The target is a rhodanese domain-containing protein from Burkholderiales.

Target sequence: MRIHITGASGSGTSTLSLALATALNGTHLDADDYFWLPTSPPFTTQRDSAERLAQLLRDLRAHRVTVVAGSVAGWGAELEDSFDLIVFLYLDATTRLERLRQREAQRFGHANPAFLEWAAQYDTGTLPGRSLPRQRDWLAARSCRCMELSSEVPVNQLVATVLQSLPKRPPYGTQAFGDAAARARLHCEGAGSTSARSIQNRCASSASHSRTSTIAGPGCAVVTNE

Starting minibinder: MDIDDIDIEDIDDEDIKYLAKEYGGDNVYVKLEIIESSPDKAVLRITMTLEDNDGNPNTLEWDVEVVKKDFKKELQKLIEEMSYILKYMFTFF

Structure prediction before any mutation:
């Protein structure tokens, strides 16, 4: 089973991917670990495009359950259309930009105003490259179903919503009911920093309990990786 | 990339060449320009352009003040900041 979690910077895709992989007793993969060579400073040298594709596909074949965070758009149809489910995390521009600003200020002592102004254009569709409309066009072209969730919803509720949307429980002896997944669904309320404080926006999750969720309306979100 | 246009007395050419090569991937272009200079500091204008898969440019431009005696440290900090911006522009949409 292959799940992909995508969204704009600051939307929490890596956080959801890690939590979901844990709940499924599967493997979390970050697309950035394949896209970039591990240099100092990081994110300065791109891995050869054929090599990054081959490595990610190899790791997808090596595991029964994987959750891939980040962007894989443009890597090739063999990967882009290999997922059983794609989750798009949305976060409104105001909240997304504030998360980006705080992250940059924490990391560098300030946030670059030109970057924030550029990032603010994601929702309007005026950016060349990866804007909200272009990302939705990319999602619509996928061979598997896509669901949109709000990044304002606590991670444990997002995990519960995704688990409820998955086709058929595996047979006994295959552990989609592994202790972590069962505990997460049964105990998602009051769980630590991922507690069941749900937000009823574009996500159909309830505030008091992980309920059957419907996909909320479309939206854009910003990923934070730390 | 016009890193060679930098005219700062104590700048290490090897650091400038390193920046150009590391950011000079097929779809990323970085330019640094000196727009103000004094005996102890300079103002650099950075222009960073990411070309998307359709060939469309995404351009950021900003100014940074650098202390000439600490230029290597200032450049390393700039490179690291630019690397995280590039990550956000390129891989987190």
């Amino acid at each position: 089973m292959r799940i992909h979690i995508t969204g704009a910077s600051g939307s929490g895709t890596s956080t959801l991917s890690l939590a979901l992989a844990t709940a499924l007793n599967g493997t979390h993969l970050d697309a950035d670990d394949y896209f970039w060579l591990p240099t100092s400073p990081p994110f300065t040298t791109q891995r050869d495009s054929a090599e990054r594709l081959a490595q990610l596909l190899r790791d997808l074949r090596a595991h029964r359950v994987t959750v891939v965070a980040g962007s894989v758009a443009g890597w090739g149809a063999e990967l882009e259309d290999s997922f059983d489910l794609i989750v798009f995390l949305y976060l409104d521009a105001t909240t997304r930009l504030e998360r980006l600003r705080q992250r940059e200020a924490q990391r560098f002592g300030h946030a670059n105003p030109a970057f924030l102004e550029w990032a603010a254009q994601y929702d309007t569709g005026t950016l060349p490259g990866r804007s909200l409309p272009r990302q939705r066009d990319w999602l619509a072209a996928r061979s598997c179903r896509c669901m949109e969730l709000s990044s304002e919803v606590p991670v444990n509720q997002l995990v519960a919503t995704v688990l409820q949307s998955l086709p058929k429980r595996p047979p006994y002896g295959t552990q989609a009911f592994g202790d972590a997944a069962a505990r997460a669904r049964l105990h998602c309320e009051g769980a630590g920093s991922t507690s069941a404080r749900s937000i009823q926006n574009r996500c159909a999750s309830s505030a008091s309990h992980s309920r059957t969720s419907t996909i909320a309306g479309p939206g854009c979100a910003v990923v934070t990786n730390e | 990339m016009d890193i060679d246009d930098i005219d700062i007395e104590d700048i290490d050419d090897e650091d400038i060449k390193y920046l150009a090569k590391e950011y000079g991937g097929d779809n990323v272009y970085v330019k640094l320009e000196i727009i103000e200079s004094s005996p102890d500091k300079a103002v650099l204008r950075i222009t960073m352009t990411l070309e998307d898969n359709d060939g469309n440019p995404n351009t950021l431009e900003w100014d940074v003040e650098v202390v000439k005696k600490d230029f290597k440290k200032e450049l390393q900090k700039l490179i690291e900041e630019m690397s995280y911006i590039l990550k956000y522009m390129f891989t987190f949409f």

Every structure here is computed, and every statement about binding is inferred from those models rather than measured.

## Mutant 1

What happens with lysine in place of Glu22 and aspartate in place of Phe93? The binder's Glu22 grazes the target's Thr44 and Thr45, while Phe93 rests against Arg130.

Prediction: The modelled interface deteriorates sharply, so the starting design stays. The binder adopts a different pose, with Lys22 making no lasting contact and Asp93 hydrogen-bonding to the target's Arg130 through its own backbone. Lost aromatic packing may matter, but the charge reversal at 22 could also contribute.

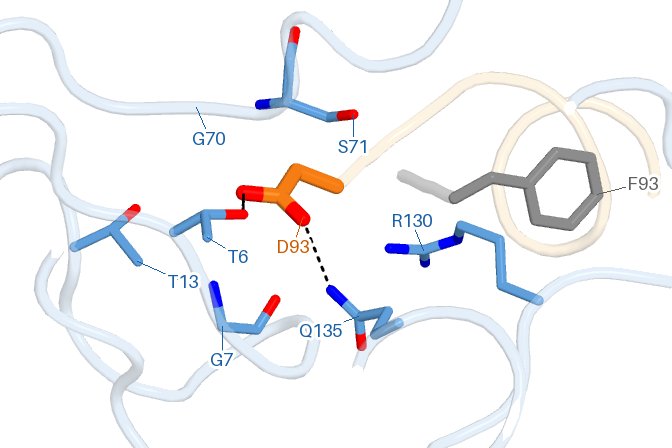
Aspartate in place of Phe93 near the target's Arg130, with the old binder overlaid on the new pose (old side chain gray, new orange, target residues blue). These views use one predicted model apiece and draw its polar contacts as dashes; the text counts only contacts that most of the models share.

## Mutant 2

How does the binder fare with aspartate in place of Glu14 and asparagine in place of both Asp26 and Asp52? Of these, only Asp52 steadily touches the target, packing against Gly129 and hydrogen-bonding to its backbone.

Prediction: These substitutions are expected to reduce affinity and are dropped. Asp14 stays out of contact, Asn26 brushes the target's Gln46, and Asn52 only skims Pro128. The missing Gly129 bond is a plausible cause, since a neutral amide accepts hydrogen bonds less strongly than a carboxylate.

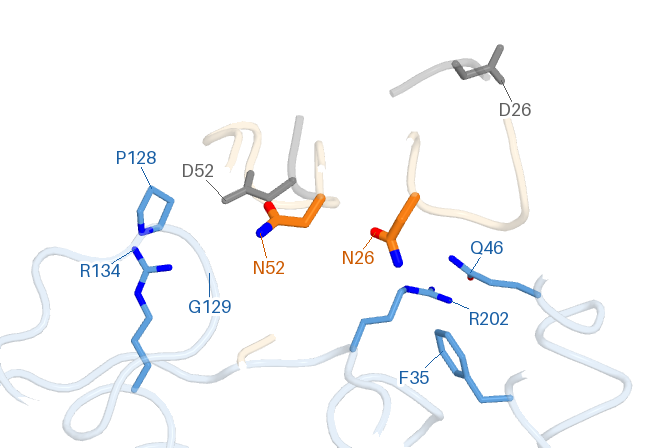
Asparagine in place of Asp52 and Asp26, with the target's Gln46, Pro128 and Gly129.

## Mutant 3

What follows from glutamine in place of Asp54 and isoleucine in place of both Asn58 and Tyr84? Asp54 forms a salt bridge with the target's Arg134, Asn58 hydrogen-bonds to Trp118, and Tyr84 lies against Pro42, Phe43, Arg107 and Phe108.

Prediction: A large loss is predicted, leaving the starting design ahead. The salt bridge disappears, Ile58 touches the target's Trp118 without a hydrogen bond, and Ile84 reaches only Phe43 and Phe108. Thinner packing and lost polar contacts may both count.

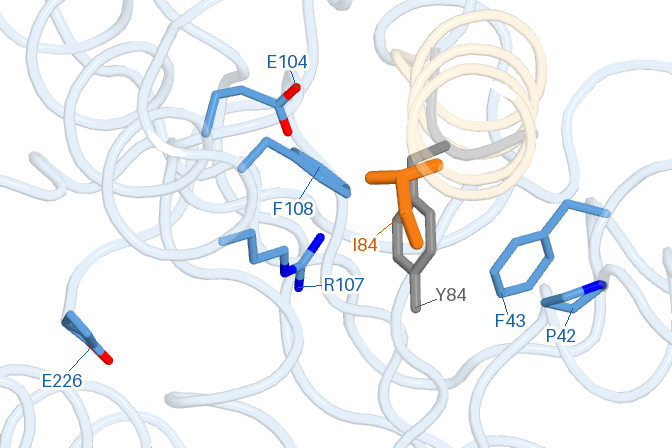
Isoleucine in place of Tyr84, with the target's Pro42, Phe43, Arg107 and Phe108.

## Mutant 4

What is the effect of histidine in place of Asn58, lysine in place of Leu86 and serine in place of Thr91? Asn58 bonds to the target's Trp118, Leu86 sits against Trp36, and Thr91 lightly touches Asp32 and Ser71.

Prediction: The modelled interface improves, and this mutant becomes the best design so far. His58 keeps the Trp118 bond and also packs against the target's Pro128, bonding to its backbone. Lys86 and Ser91 make only glancing contacts. As the pose shifts, the binder's Asp26 gains hydrogen bonds to the target's Gln46. A ring that both packs and bonds may help, though no substitution is isolated.

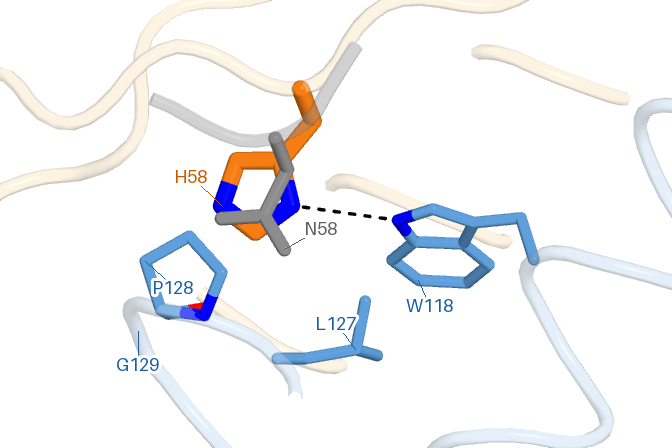
Histidine in place of Asn58, with the target's Trp118 and Pro128.

## Mutant 5

What comes of phenylalanine in place of Trp62 and tyrosine in place of Phe92? Trp62 touches the target's Asn112, and Phe92 nestles among Ala8, Ser9, Trp118 and Tyr122.

Prediction: Little change in affinity is expected, so mutant 4 stays. Phe62 meets the target's Asn112 and Ala114, while Tyr92 keeps the old packing and adds a hydrogen bond to the Ser9 backbone. Exchanging one aromatic for another probably preserves what matters.

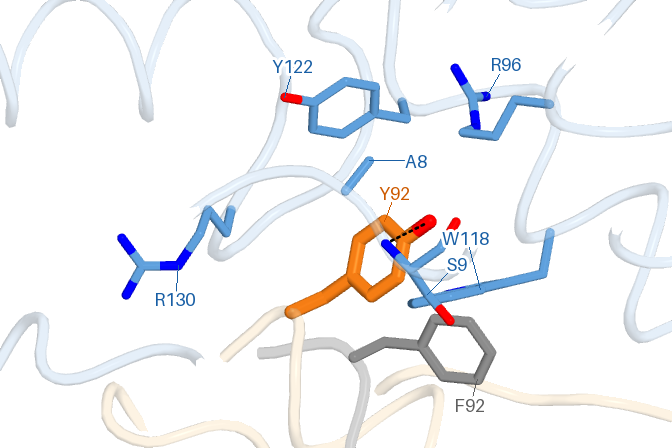
Tyrosine in place of Phe92, with the target's Ala8, Ser9, Trp118 and Tyr122.

## Mutant 6

How do histidine in place of Glu81 and arginine in place of Lys87 compare with the originals? Glu81 touches the target's Phe108 and bonds to His110, but lies near the similarly charged Glu104. Lys87 pairs with Asp32 and rests on Phe43.

Prediction: The modelled interface is about as good, and neither substitution is kept. His81 bonds to the target's Glu104 instead of His110, perhaps an even trade. Arg87 preserves the salt bridge and packing, as suits another long, positive side chain.

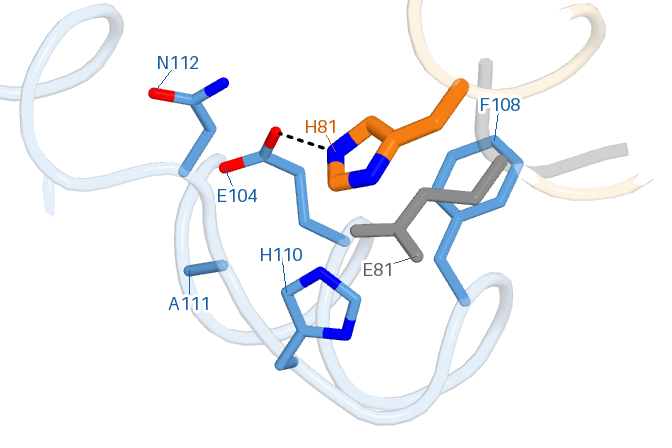
Histidine in place of Glu81, with the target's Glu104, Phe108 and His110.

## Mutant 7

What results from phenylalanine in place of Trp62, methionine in place of Tyr84 and threonine in place of Lys87? Trp62 meets the target's Asn112, Tyr84 contacts Phe43, Arg107 and Phe108, and Lys87 pairs with Asp32.

Prediction: This mutant is expected to be a much weaker binder and is set aside. Phe62 still touches the target's Asn112, Met84 lies against Glu104, Phe108 and Phe115, and Thr87 touches Phe43 but forms no salt bridge. Since mutant 5 tolerates Phe62, the lost ring and lost charge are likelier causes.

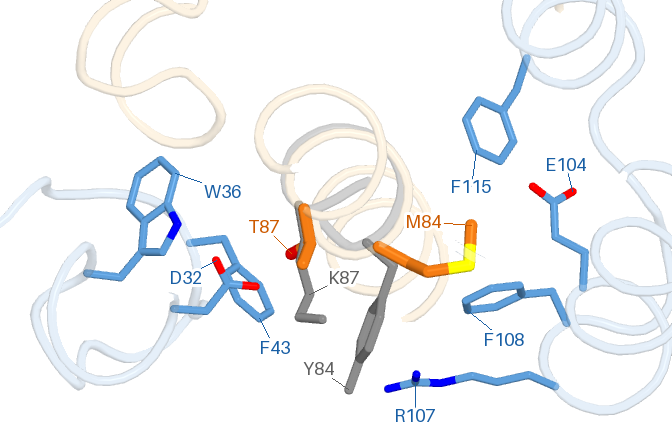
Methionine in place of Tyr84 and threonine in place of Lys87, with the target's Asp32, Phe43 and Phe108.

## Mutant 8

What about glycine in place of Tyr84 and valine in place of Ile85? Tyr84 packs against the target's Phe43, Arg107 and Phe108, and Ile85 against Asn112 and Phe115.

Prediction: The pair is predicted to weaken binding greatly, so mutant 4 holds. Gly84 merely brushes the target's Thr214, and Val85 retains only Phe115. Both remove nonpolar surface, and glycine may also destabilize the binder's helix.

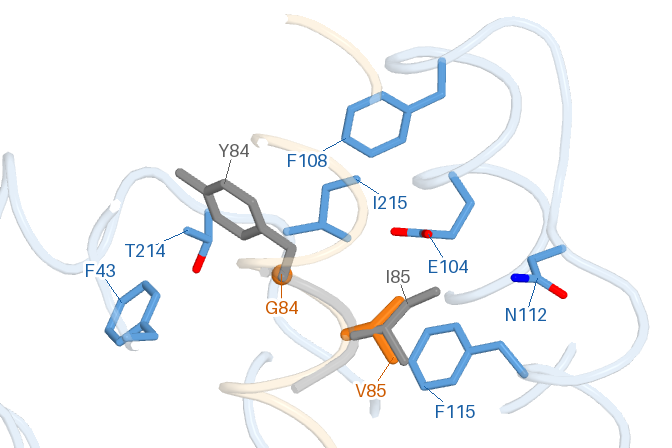
Glycine in place of Tyr84 and valine in place of Ile85, with the target's Phe43, Phe108, Asn112 and Phe115.

## Mutant 9

Where do glutamine in place of Met48 and threonine in place of His58 lead? Met48 has no lasting target contact, whereas His58 packs against and bonds to the target's Trp118 and Pro128.

Prediction: The modelled interface deteriorates, and the mutant is discarded. Thr58 only packs against the target's Trp118, and the binder's Asp26 loses its hold on Gln46. Threonine may be too short to bond as histidine does, although Gln48, still out of contact, could disturb the fold.

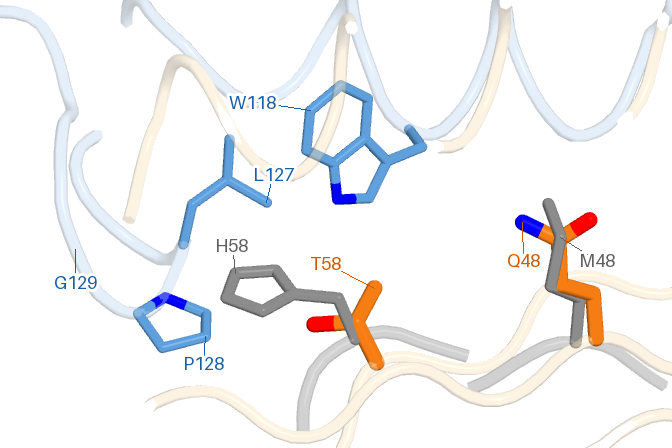
Threonine in place of His58 and glutamine in place of Met48, with the target's Trp118 and Pro128.

## Mutant 10

What happens with asparagine in place of both Asp26 and Asp52, and glutamate in place of Tyr88? Asp26 bonds to the target's Thr44 and Gln46, Asp52 bonds to Gly129, and Tyr88 sits among Ser9, Leu100, Phe115 and Trp118.

Prediction: A loss is predicted, and mutant 4 remains the best design so far. Both asparagines lose the hydrogen bonds. Glu88 bonds to the target's Ser9, forms a salt bridge with Arg103 and touches Phe115. Mutant 2 shares the asparagines and the decline, which casts suspicion on them more than on Glu88.

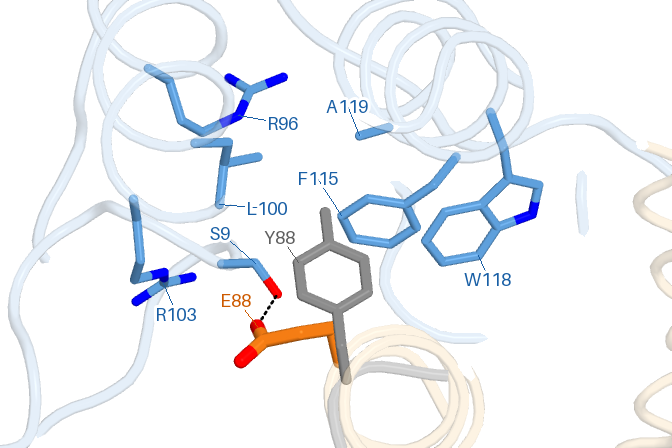
Glutamate in place of Tyr88, with the target's Ser9, Arg103 and Phe115.

## Mutant 11

How does the design respond to arginine in place of both Asp54 and Glu80? Asp54 pairs with the target's Arg134, and Glu80 leans on Phe108.

Prediction: Affinity is expected to stay much the same, and neither arginine is adopted. Arg54 leaves the interface, while Arg80 keeps the target's Phe108 and bonds to the Arg107 backbone. The Arg134 salt bridge seems dispensable, or else the new bond offsets its loss.

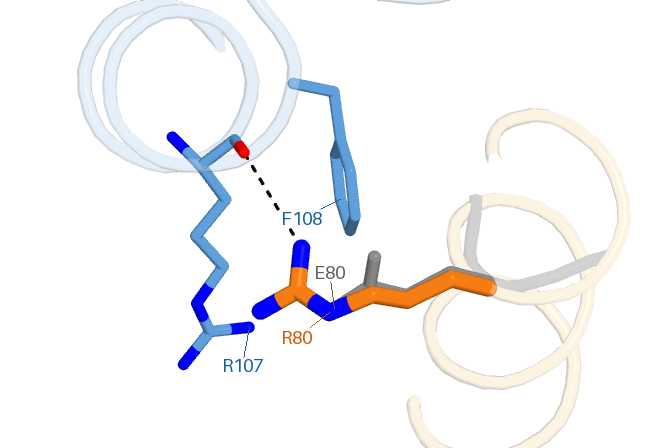
Arginine in place of Glu80 near the target's Arg107 and Phe108, with the old binder overlaid on the new pose.

## Mutant 12

What follows from glutamate in place of Tyr88 and alanine in place of Phe92? Tyr88 contacts the target's Ser9, Leu100, Phe115 and Trp118, and Phe92 contacts Ala8, Ser9, Trp118 and Tyr122.

Prediction: These substitutions are expected to enhance affinity, making this the best design so far. Glu88 again bonds to the target's Ser9 and pairs with Arg103, while Ala92 touches only Trp118. The pose shifts, and the binder's Glu81 gains a bond to the target's Asn112. Charge pairing and reduced bulk may let the helix settle better. Unlike mutant 10, this one retains Asp26 and Asp52, so the comparison does not isolate Ala92.

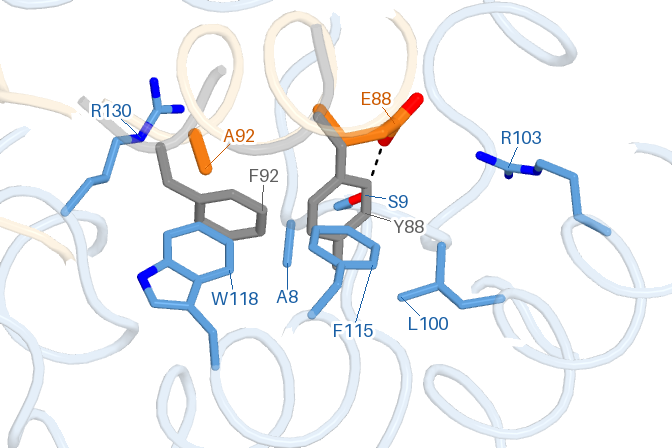
Glutamate in place of Tyr88 and alanine in place of Phe92, with the target's Ser9, Arg103 and Trp118.

## Mutant 13

What is the effect of aspartate in place of Glu81 and asparagine in place of Lys86? Glu81 touches the target's Phe108 and bonds to His110 and Asn112, while Lys86 rests on Phe43.

Prediction: The modelled interface deteriorates markedly, so mutant 12 stays. Asp81 loses those bonds, probably for lack of reach, and sits near the target's negative Glu104. Asn86 meets Trp36 and bonds to the Phe43 backbone, while the binder's Asp26 loses contacts with the target's Thr45 and Gln46.

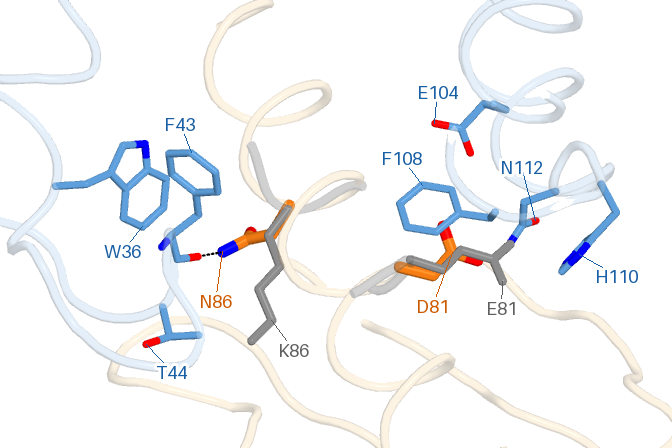
Aspartate in place of Glu81 and asparagine in place of Lys86, with the target's Trp36, Phe43, Glu104 and His110.

## Mutant 14

What comes of tryptophan in place of Asp52 and arginine in place of Trp62? Asp52 bonds to the target's Gly129 backbone, and Trp62 lies against Asn112 and Ala114.

Prediction: Binding is predicted to weaken substantially, and the mutant is dropped. Trp52 finds no lasting partner, Arg62 touches the target's His110 instead, and the binder's Asp26 loses bonds to the target's Thr44 and Gln46. Losing both the carboxylate and the aromatic packing may unseat the binder.

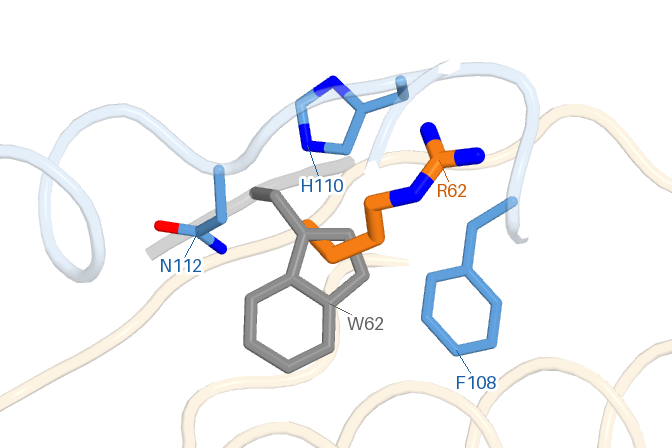
Arginine in place of Trp62 near the target's His110 and Asn112, with the old binder overlaid on the new pose.

## Mutant 15

How does the binder fare with threonine in place of Tyr29 and tyrosine in place of Lys86? Tyr29 makes no steady contact with the target, and Lys86 touches its Phe43.

Prediction: A steep loss is predicted, and mutant 12 holds. Tyr86 packs against the target's Trp36, and the binder's Asp26 loses contacts with Thr45 and Gln46 of the target. Mutant 13 shows the same pattern, suggesting that replacing Lys86 disturbs this edge of the interface. Thr29 stays out of contact but might affect the fold.

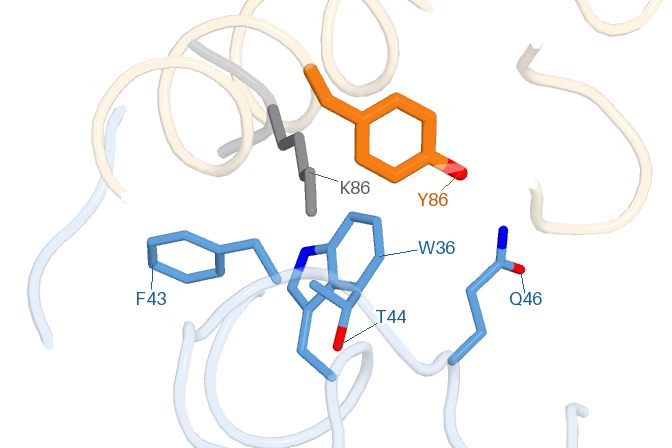
Tyrosine in place of Lys86, with the target's Trp36, Phe43 and Gln46.

## Mutant 16

What results from asparagine in place of Asp26 and isoleucine in place of Met82? Asp26 touches the target's Thr45 and bonds to Thr44 and Gln46, while Met82 has no steady partner on the target.

Prediction: The modelled interface is essentially unchanged, so mutant 12 stays. Ile82 remains out of contact, and Asn26 keeps all the aspartate's contacts, probably because they rely largely on backbone atoms. This makes Asn52 the likelier culprit in mutants 2 and 10.

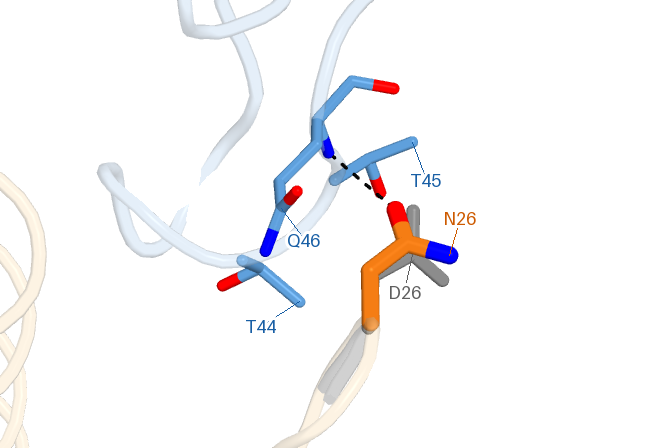
Asparagine in place of Asp26, with the target's Thr44, Thr45 and Gln46.

## Mutant 17

What about aspartate in place of Asn56, methionine in place of Glu61 and aspartate in place of Glu81? Asn56 touches the target's Pro128, Glu61 grazes Ala114, and Glu81 bonds to His110 and Asn112.

Prediction: This mutant is expected to be a weaker binder and is not kept. Asp56 and Met61 retain the old contacts, but Asp81 again loses its bonds and lies near the target's Glu104. The binder's Tyr84 also loses its bond to that glutamate. As in mutant 13, the shortened acid is a likely cause.

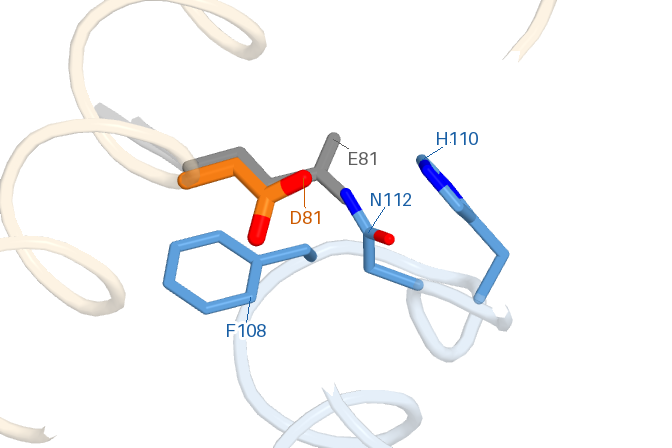
Aspartate in place of Glu81, with the target's Phe108, His110 and Asn112.

## What the target wants

The best design overall is mutant 12, which is expected to be a far stronger binder than the starting design and has a confidently modelled interface. It carries His58, Lys86 and Ser91 from mutant 4, plus Glu88 and Ala92.

Final sequence: MDIDDIDIEDIDDEDIKYLAKEYGGDNVYVKLEIIESSPDKAVLRITMTLEDNDGNPHTLEWDVEVVKKDFKKELQKLIEEMSYIKKEMFSAF

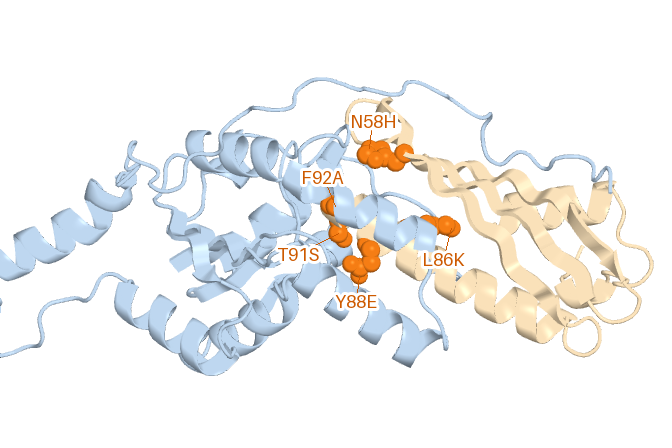
The final complex, with the target pale blue, the binder pale orange and side chains that differ from the start as orange spheres.

Along the binder's second helix, the predictions favor tyrosine at 84 against the target's Arg103, Glu104, Phe108 and Phe115, and a long positive side chain at 87 to pair with Asp32. They favor glutamate at 88, facing the target's Ser9 and Arg103, together with alanine at 92. Position 81 suits glutamate or histidine, and 86 suits lysine. The binder's Leu60, Ile85, Met89 and Phe90 supply nonpolar packing against the target's Phe115, Trp118, Phe35 and Trp36, though of these only Ile85 is varied.

Outside that helix, the models favor aspartate at 52 for the target's Gly129 backbone, histidine at 58 between Trp118 and Pro128, and an aromatic at 62 beside Asn112 and Ala114. Either aspartate or asparagine at 26 can hold the target's loop from Thr44 to Gln46.

Each of these judgments rests on combined substitutions. With that caution, the predictions favor keeping Asp52, Tyr84 and Lys86, and avoiding isoleucine or threonine at 58, arginine at 62, aspartate at 81 and threonine at 87.